# Nanobody variants against a HEPN domain protein

A surface that mixes exposed hydrocarbon with charged side chains poses a chemical problem: a binder has to cover the nonpolar parts without stranding the charges away from water. The site here, on a HEPN domain-containing protein from Hyphomicrobiales, offered that mixture across helices and adjoining loops.

Target sequence: MSSVTDLIALADEYFRAAQAESTGCKPGRPLSTAPFRLLCIHAIELYLNAFLRHAGEPAPAVRGLQHNLAARLQLTDRYGLVLRVKTRRHIEAVSENREYLVSRYAPEALQLSEINRLKSTLTEVRVKVVKMLARPVVIKPNDAALTASKKAKAEALA

Starting nanobody: EVQLVESGGGLVQPGGSLRLSCAASGFTHSTYWMSWVRQAPGKGLEWVATIIYDGSETDYVDSVKGRFTISRDNAKKSLYLQMNSLRAEDTAVYYCARHDVDNIYRDYRGQGTLVTVSS

The predicted pose of the binder on its target:
Amino acid sequence: MSSVTDLIALADEYFRAAQAESTGCKPGRPLSTAPFRLLCIHAIELYLNAFLRHAGEPAPAVRGLQHNLAARLQLTDRYGLVLRVKTRRHIEAVSENREYLVSRYAPEALQLSEINRLKSTLTEVRVKVVKMLARPVVIKPNDAALTASKKAKAEALA
Amino acid sequence: EVQLVESGGGLVQPGGSLRLSCAASGFTHSTYWMSWVRQAPGKGLEWVATIIYDGSETDYVDSVKGRFTISRDNAKKSLYLQMNSLRAEDTAVYYCARHDVDNIYRDYRGQGTLVTVSS
């Protein structure tokens, strides 16, 4: 069973691949964007998976979401991953339009993300997930939240 | 076998600077996030800083922000901690570690290098 550390390493590899593929997107060749779109969407999914697993969702529960980014987004809200409104709306649209399937199988695609929107969404998700995961499981002092957590742990041990 | 070897510690005056190094072997250094942790005399381990695989994101415990800089050189399989404006409370054994997102103390770390900040 993959650890959160393994999941973030895999997400980082997909991010690296997306960066390398971005130069393959050519005006006048609409299909040239498909590999880039697939890599970005999958990297977003993997970063969200790593966050959800870190927050305590069991691996089978995360696997059971399949490619449903909107469902992932709802769960990340419960655990305090704060994304900008534009980013949230974009992820919901990617999920509703099933853009991950379209990017793999449907060259006649209906509605696709703007490339710059996709880059911005991936960048925000990556930066915010990385920031949450760069610290140890014991949360650094944040006012009331840390105090409440320490209090709860002390009462449980008593 | 995973090995992490810290160096660069020593005795320094308050306000001084030191640069710690960590040489890594036995694993693919460039795919892992890396961290520095420290242990002051008679105290538990404290997380100091983390750097992700390509160096593009870092984070620090609040007490060292603005004074310490974590960096890495993946070609040399090395991790660094530049420590400026050192204070007595920075006195500790410093360890490098592969970053374990769930529990930094669970993953492998080296023997450590002693930093003493004293007049």
């Amino acid at each position: 069973m993959s650890s959160v550390t393994d999941l973030i390493a895999l997400a980082d590899e997909y991010f690296r691949a997306a960066q390398a593929e971005s130069t393959g997107c050519k005006p006048g060749r609409p299909l040239s964007t498909a590999p880039f779109r697939l890599l970005c969407i999958h990297a977003i999914e993997l970063y969200l998976n790593a966050f959800l697993r870190h927050a305590g969702e069991p691996a089978p529960a995360v696997r059971g979401l399949q490619h449903n980014l909107a469902a992932r987004l709802q769960l990340t809200d419960r655990y305090g991953l704060v994304l900008r409104v534009k980013t949230r709306r974009h992820i919901e649209a990617v999920s509703e339009n099933r853009e991950y399937l379209v990017s793999r199988y449907a060259p006649e695609a209906l509605q696709l993300s703007e490339i710059n929107r996709l880059k911005s969404t991936l960048t925000e998700v990556r930066v915010k997930v990385v920031k949450m995961l760069a610290r140890p499981v014991v949360i650094k002092p944040n006012d009331a939240a840390l105090t409440a957590s320490k209090k709860a742990k002390a009462e449980a041990l008593a | 076998e995973v090995q992490l070897v810290e160096s660069g510690g020593g005795l320094v005056q308050p306000g001084g600077s030191l640069r710690l190094s960590c040489a890594a072997s036995g694993f693919t250094h460039s795919t892992y996030w890396m961290s520095w942790v420290r242990q002051a005399p008679g105290k538990g381990l404290e997380w100091v800083a983390t750097i992700i695989y390509d160096g593009s994101e870092t984070d620090y415990v609040d007490s060292v922000k603005g004074r310490f800089t974590i960096s890495r050189d993946n070609a040399k399989k090395s991790l660094y901690l530049q420590m400026n404006s050192l204070r007595a409370e920075d006195t500790a054994v410093y360890y490098c570690a592969r970053h374990d997102v769930d529990n930094i103390y669970r993953d492998y770390r080296g023997q450590g290098t002693l930093v003493t900040v004293s007049s």

Numbering runs sequentially along each chain, not by an antibody scheme. All structures and binding outcomes were computed, not measured. Each round made one mutation in the incumbent, the best design up to that point.

## Round 1: W33Y

The binder's W33, in CDR1, lay against target I8, V130, L133 and A134 and hydrogen-bonded to D12. The W33Y form was predicted to perform far worse than the incumbent and was dropped. It could not be placed reliably on the target. Presumably the smaller ring covered the nonpolar patch less well.

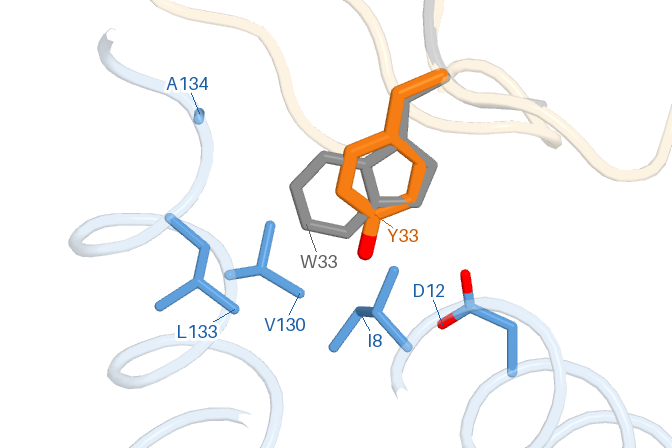
W33Y laid onto the earlier pose, with the old side chain gray, the new one orange, and target I8, D12, V130, L133 and A134 blue. Only one of the repeated predictions is pictured each time, with dashes for its possible hydrogen bonds; some don't hold up in repeat predictions, and the text doesn't count them.

## Round 2: W33F

W33F put phenylalanine over the same patch, removing the donor to target D12. My read of the prediction was a probable loss in affinity, so tryptophan stayed. The penalty was smaller than with tyrosine, but the binding mode was again uncertain. Aromaticity alone was apparently not enough.

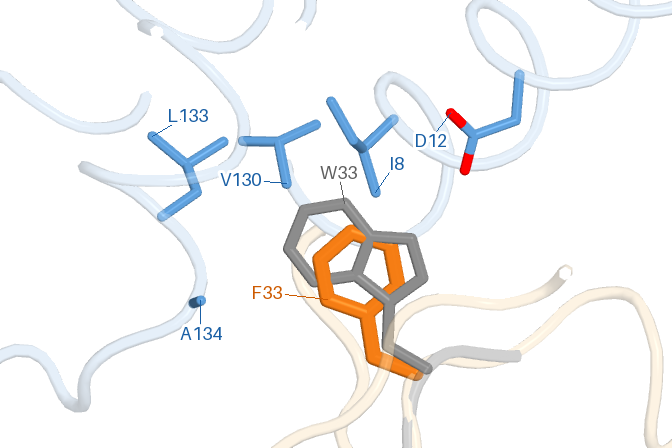
W33F laid onto the earlier pose, with target I8, D12, V130, L133 and A134.

## Round 3: I104K

In CDR3, the binder's I104 rested on target P136. The I104K variant was a keeper, predicted to bind better, and became the incumbent.

The pose shifted. K104 lay against target H54 and V137, hydrogen-bonded to the H54 backbone, and paired its own backbone with that of V138. Binder L45 reached target I139, and binder Y53 traded contact with target R16 for a hydrogen bond to D12. Less favorably, binder D54 approached that same acid, and binder V101 lost its bond to target T5. The gain may have come from this reseating more than from lysine's charge.

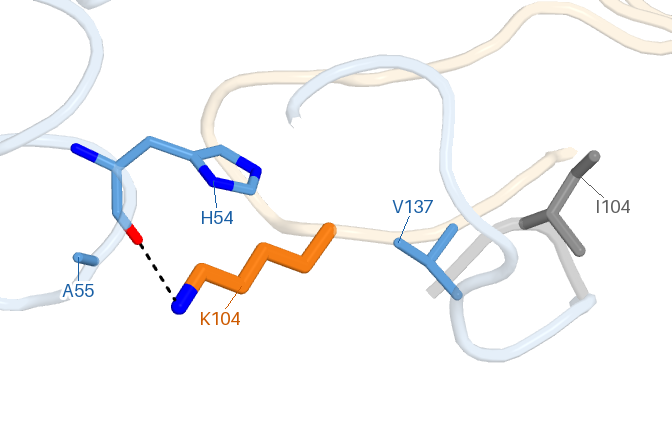
I104K, with the old binder laid onto the new pose, beside target H54, A55 and V137.

## Round 4: W33M

In the shifted pose, binder W33 still covered target I8, V130, L133 and A134. With W33M made, the binder was expected to grip far more loosely, and the mutation was rejected. No dependable placement emerged. A flexible nonpolar chain probably could not stand in for the broad, rigid indole.

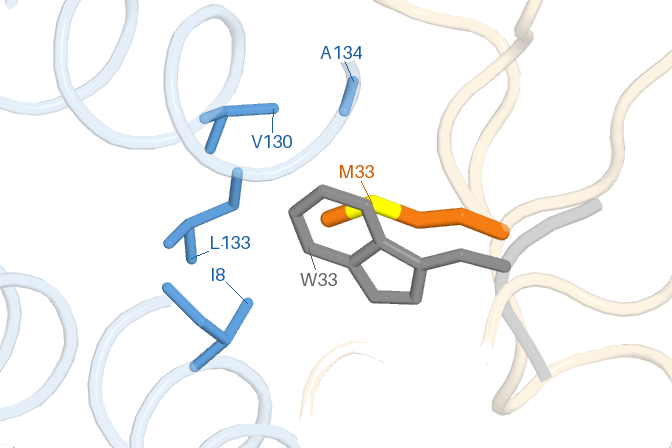
W33M with target I8, V130, L133 and A134.

## Round 5: T58Y

The binder's T58, in CDR2, only grazed target K131. In the T58Y variant, modelled recognition was intact but no better, so threonine stayed. Tyrosine also just brushed K131, while binder Y108 lost contact with target K140 and P141. The extra bulk seemed to find little to cover.

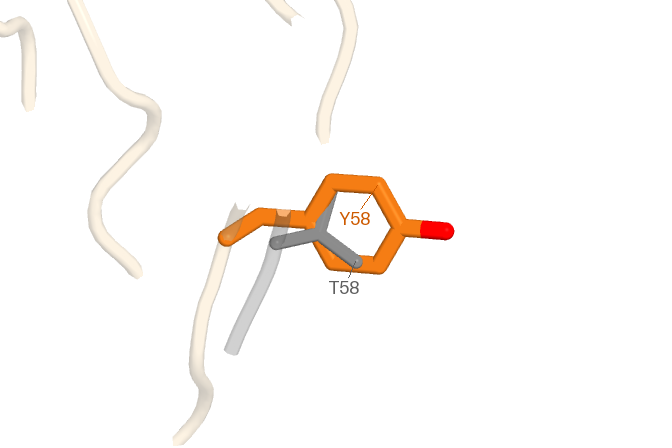
T58Y, with no target residue close enough to draw.

## Round 6: K104F

K104F replaced the lysine that engaged target H54, V137 and V138. The computed binding verdict was steady, and lysine was retained.

Phenylalanine merely skimmed target K153, and binder D102 lost its hydrogen bonds to target V4 and T5. In possible compensation, binder D62 formed a salt bridge with target R135, and the binder's V101 backbone bonded to target H54. A positive charge at 104 therefore looked dispensable.

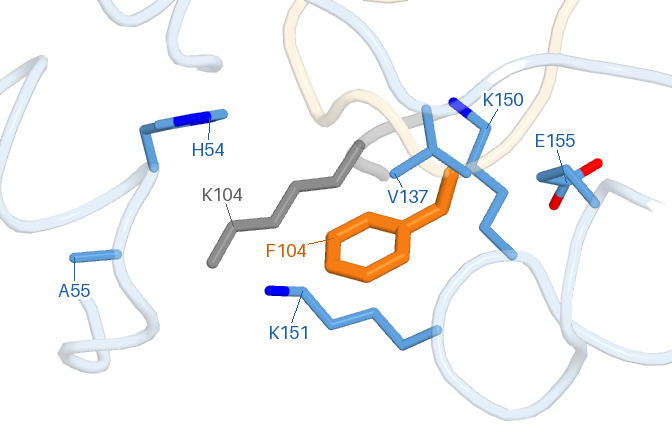
K104F with target H54, A55, V137, K150, K151 and E155.

## Round 7: Y105F

The binder's Y105, in CDR3, leaned on target V138 and K140. The Y105F form was predicted to perform on a par with the incumbent and was not adopted. Phenylalanine held no consistent contact, and binder Y108 left target K140 and P141, while the binder's V101 backbone bonded to target H54. The lost contacts were perhaps worth little.

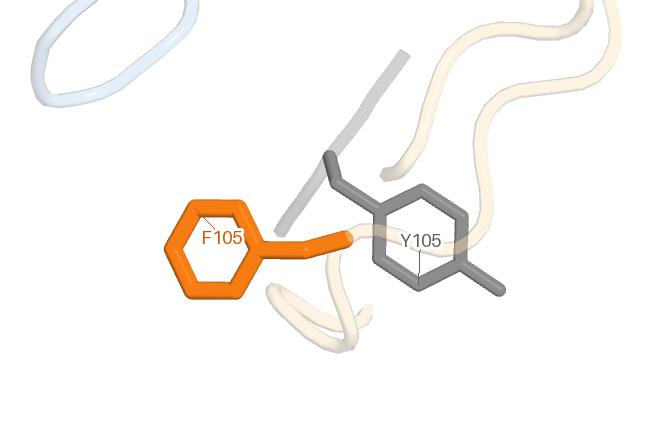
Y105F, with the old binder laid onto the new pose and no target residue close enough to draw.

## Round 8: Y53R

In CDR2, binder Y53 hydrogen-bonded to target D12. I read the prediction for Y53R as a large loss in affinity, and tyrosine stayed. Arginine settled against target T5 instead of pairing with D12. Nearby target R16 may have made the spot unwelcoming to another cation.

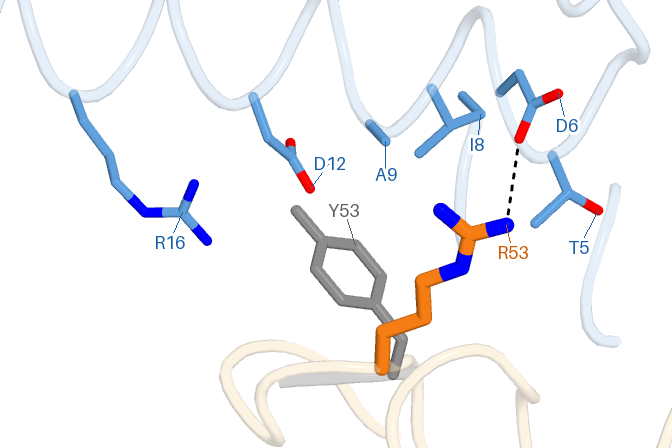
Y53R with target T5, D6, I8, A9, D12 and R16.

## Round 9: E57F

The binder's E57, also in CDR2, formed a salt bridge with target R126 and touched V130. The E57F variant was predicted to bind better and was carried forward with I104K.

The ring lay across target V130 and K131. Covering the valine and the lysine's hydrocarbon stem plausibly paid more than the salt bridge, since surface ion pairs must compete with water. Elsewhere, binder K65 came near the like-charged target K131, and CDR3 gained a bond to target H54 while losing a bond to the T5 backbone and contacts with V138.

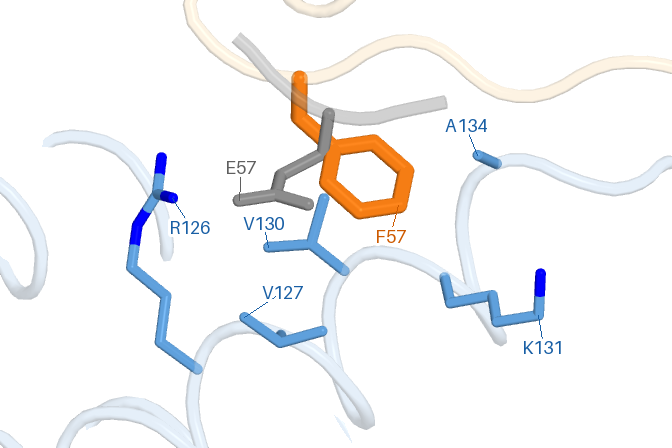
E57F with target R126, V127, V130, K131 and A134.

## Round 10: R106W

The binder's R106, in CDR3, had no regular partner on the target. With R106W made, the binder was expected to grip about as tightly as the incumbent, which stood. Tryptophan found no lasting contact either, suggesting that hydrophobic bulk alone bought nothing here.

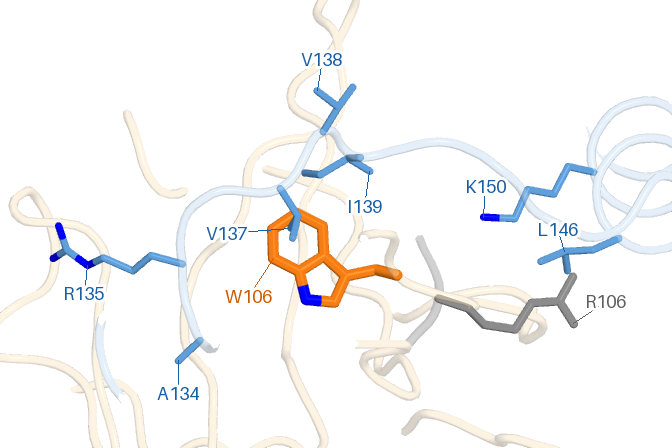
R106W with target A134, R135, V137, V138, I139, L146 and K150.

## Round 11: R106I

R106I exchanged the same unengaged arginine for a short, branched side chain. Predicted recognition of the target was better, and this variant became the incumbent.

Isoleucine sat on target P136, and the pose shifted. Binder V101 met target S3 and formed backbone-to-backbone hydrogen bonds with V4 and T5, giving up its bond to H54. Binder H99 lost its packing against target A134. The compact side chain probably fitted the proline in a way that arginine and tryptophan could not.

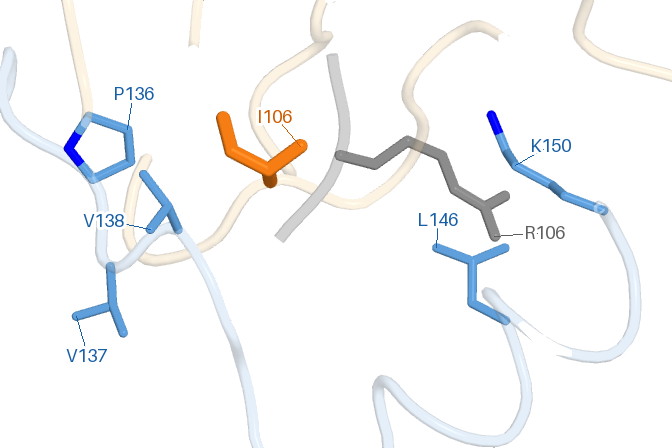
R106I with target P136, V137, V138, L146 and K150.

## Round 12: I52F

The binder's I52, in CDR2, rested against target V130. The computed verdict on I52F was much worsened binding, so isoleucine stayed. Phenylalanine touched target I8 as well as V130, so the contacts did not explain the loss. The ring may have crowded the patch used by binder W33.

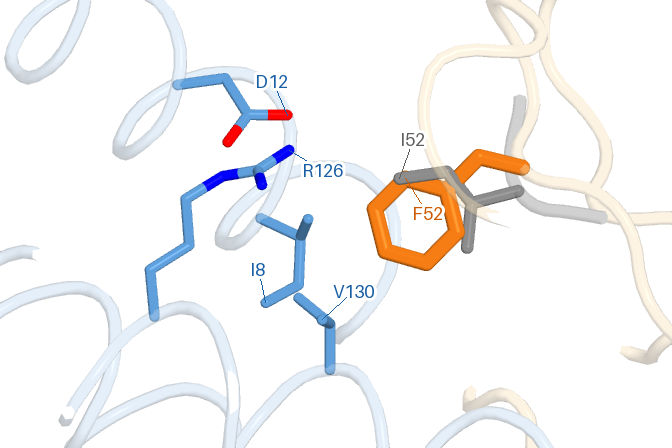
I52F with target I8, D12, R126 and V130.

## Round 13: D54G

Binder D54, in CDR2, formed a salt bridge with target R16 but sat near the like-charged D12. The D54G form was predicted to perform worse and was dropped. Glycine made no stable contact, although binder H99 regained target A134. The bridge probably outweighed the repulsion, and glycine may also have loosened the loop.

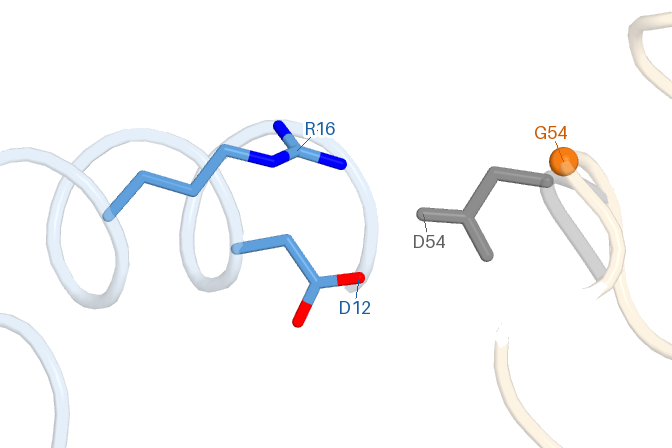
D54G with target D12 and R16.

## Round 14: F57L

The binder's F57 covered target V130 and K131. My read on F57L was probably no real difference in predicted affinity, and phenylalanine stayed.

Leucine touched target R126, V127 and V130. Binder D59 exchanged its salt bridge with target K131 for simple packing, binder I52 left target V130, and binder V101 lost its backbone bond to target V4. The position seemed to reward nonpolar surface without requiring a ring.

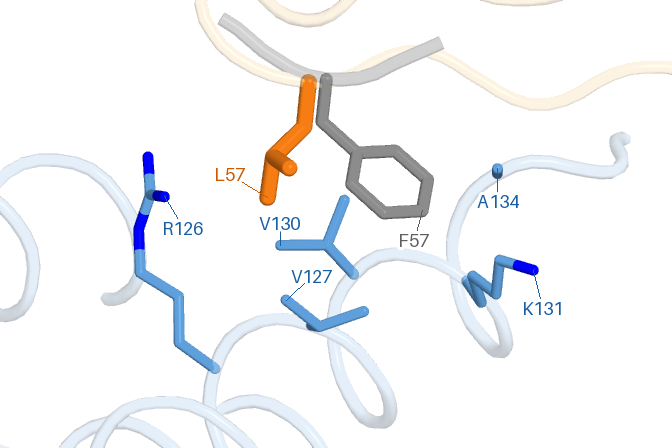
F57L with target R126, V127, V130, K131 and A134.

## Round 15: Y108E

The binder's Y108, in CDR3, by now had no persistent contact with the target. The Y108E variant brought no predicted gain or loss and was set aside. Glutamate was equally unengaged, as would fit a position outside the working interface.

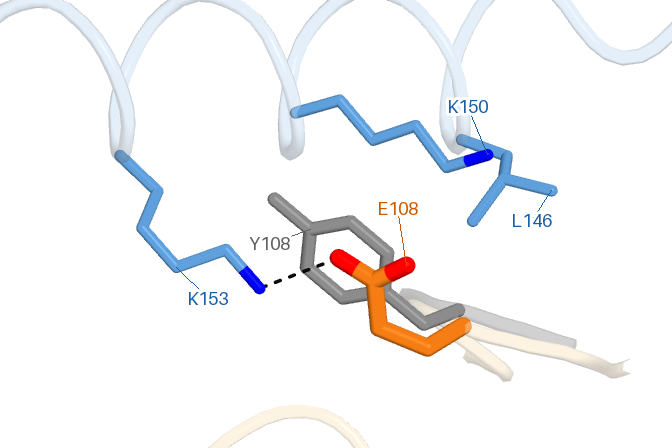
Y108E with target L146, K150 and K153.

## Round 16: V101Q

In CDR3, binder V101 touched target S3 and bonded through its backbone to V4 and T5. Modelled binding held steady with V101Q, so valine stayed. Glutamine kept those contacts and added a hydrogen bond to target S3, which perhaps only replaced one to water.

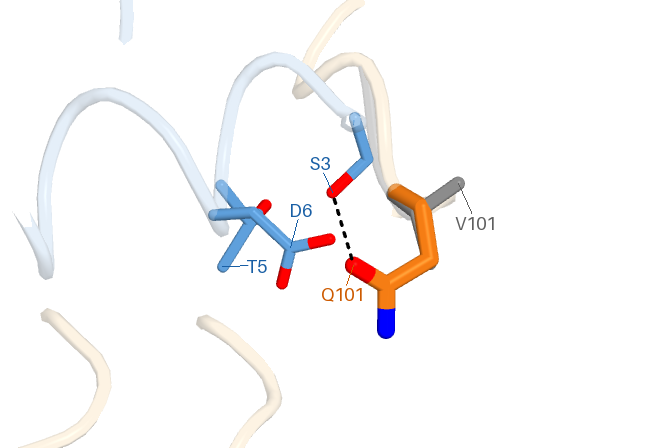
V101Q with target S3, T5 and D6.

## The best design and what the target wants

The best design carried E57F/I104K/R106I. It was predicted to bind far better than the start, with a confidently modelled interface.

Final nanobody: EVQLVESGGGLVQPGGSLRLSCAASGFTHSTYWMSWVRQAPGKGLEWVATIIYDGSFTDYVDSVKGRFTISRDNAKKSLYLQMNSLRAEDTAVYYCARHDVDNKYIDYRGQGTLVTVSS

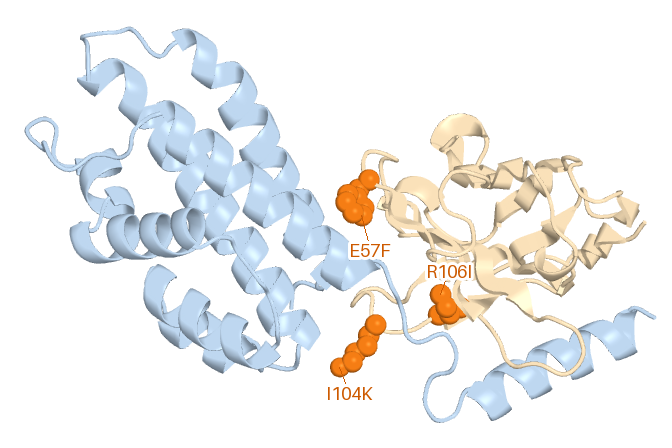
The whole final complex, with the target pale blue, the binder pale orange, and side chains that differ from the start as orange spheres.

The predictions favored tryptophan at binder position 33, over target I8, V130, L133 and A134. Around target V130, they favored isoleucine at binder 52 and a nonpolar residue, phenylalanine or leucine, at 57. The charged edge was best met by binder Y53 bonding to target D12 and binder D54 pairing with target R16.

In CDR3, they favored a compact isoleucine at 106 against target P136. Binder 101 accepted valine or glutamine, both preserving the backbone bonds to target V4 and T5. At binder 104, lysine beat isoleucine and phenylalanine matched lysine. The mutations tried at binder 58, 105 and 108 made little difference.

On the binder, the predictions argued against shrinking W33, putting phenylalanine at 52 or arginine at 53, and stripping D54 to glycine.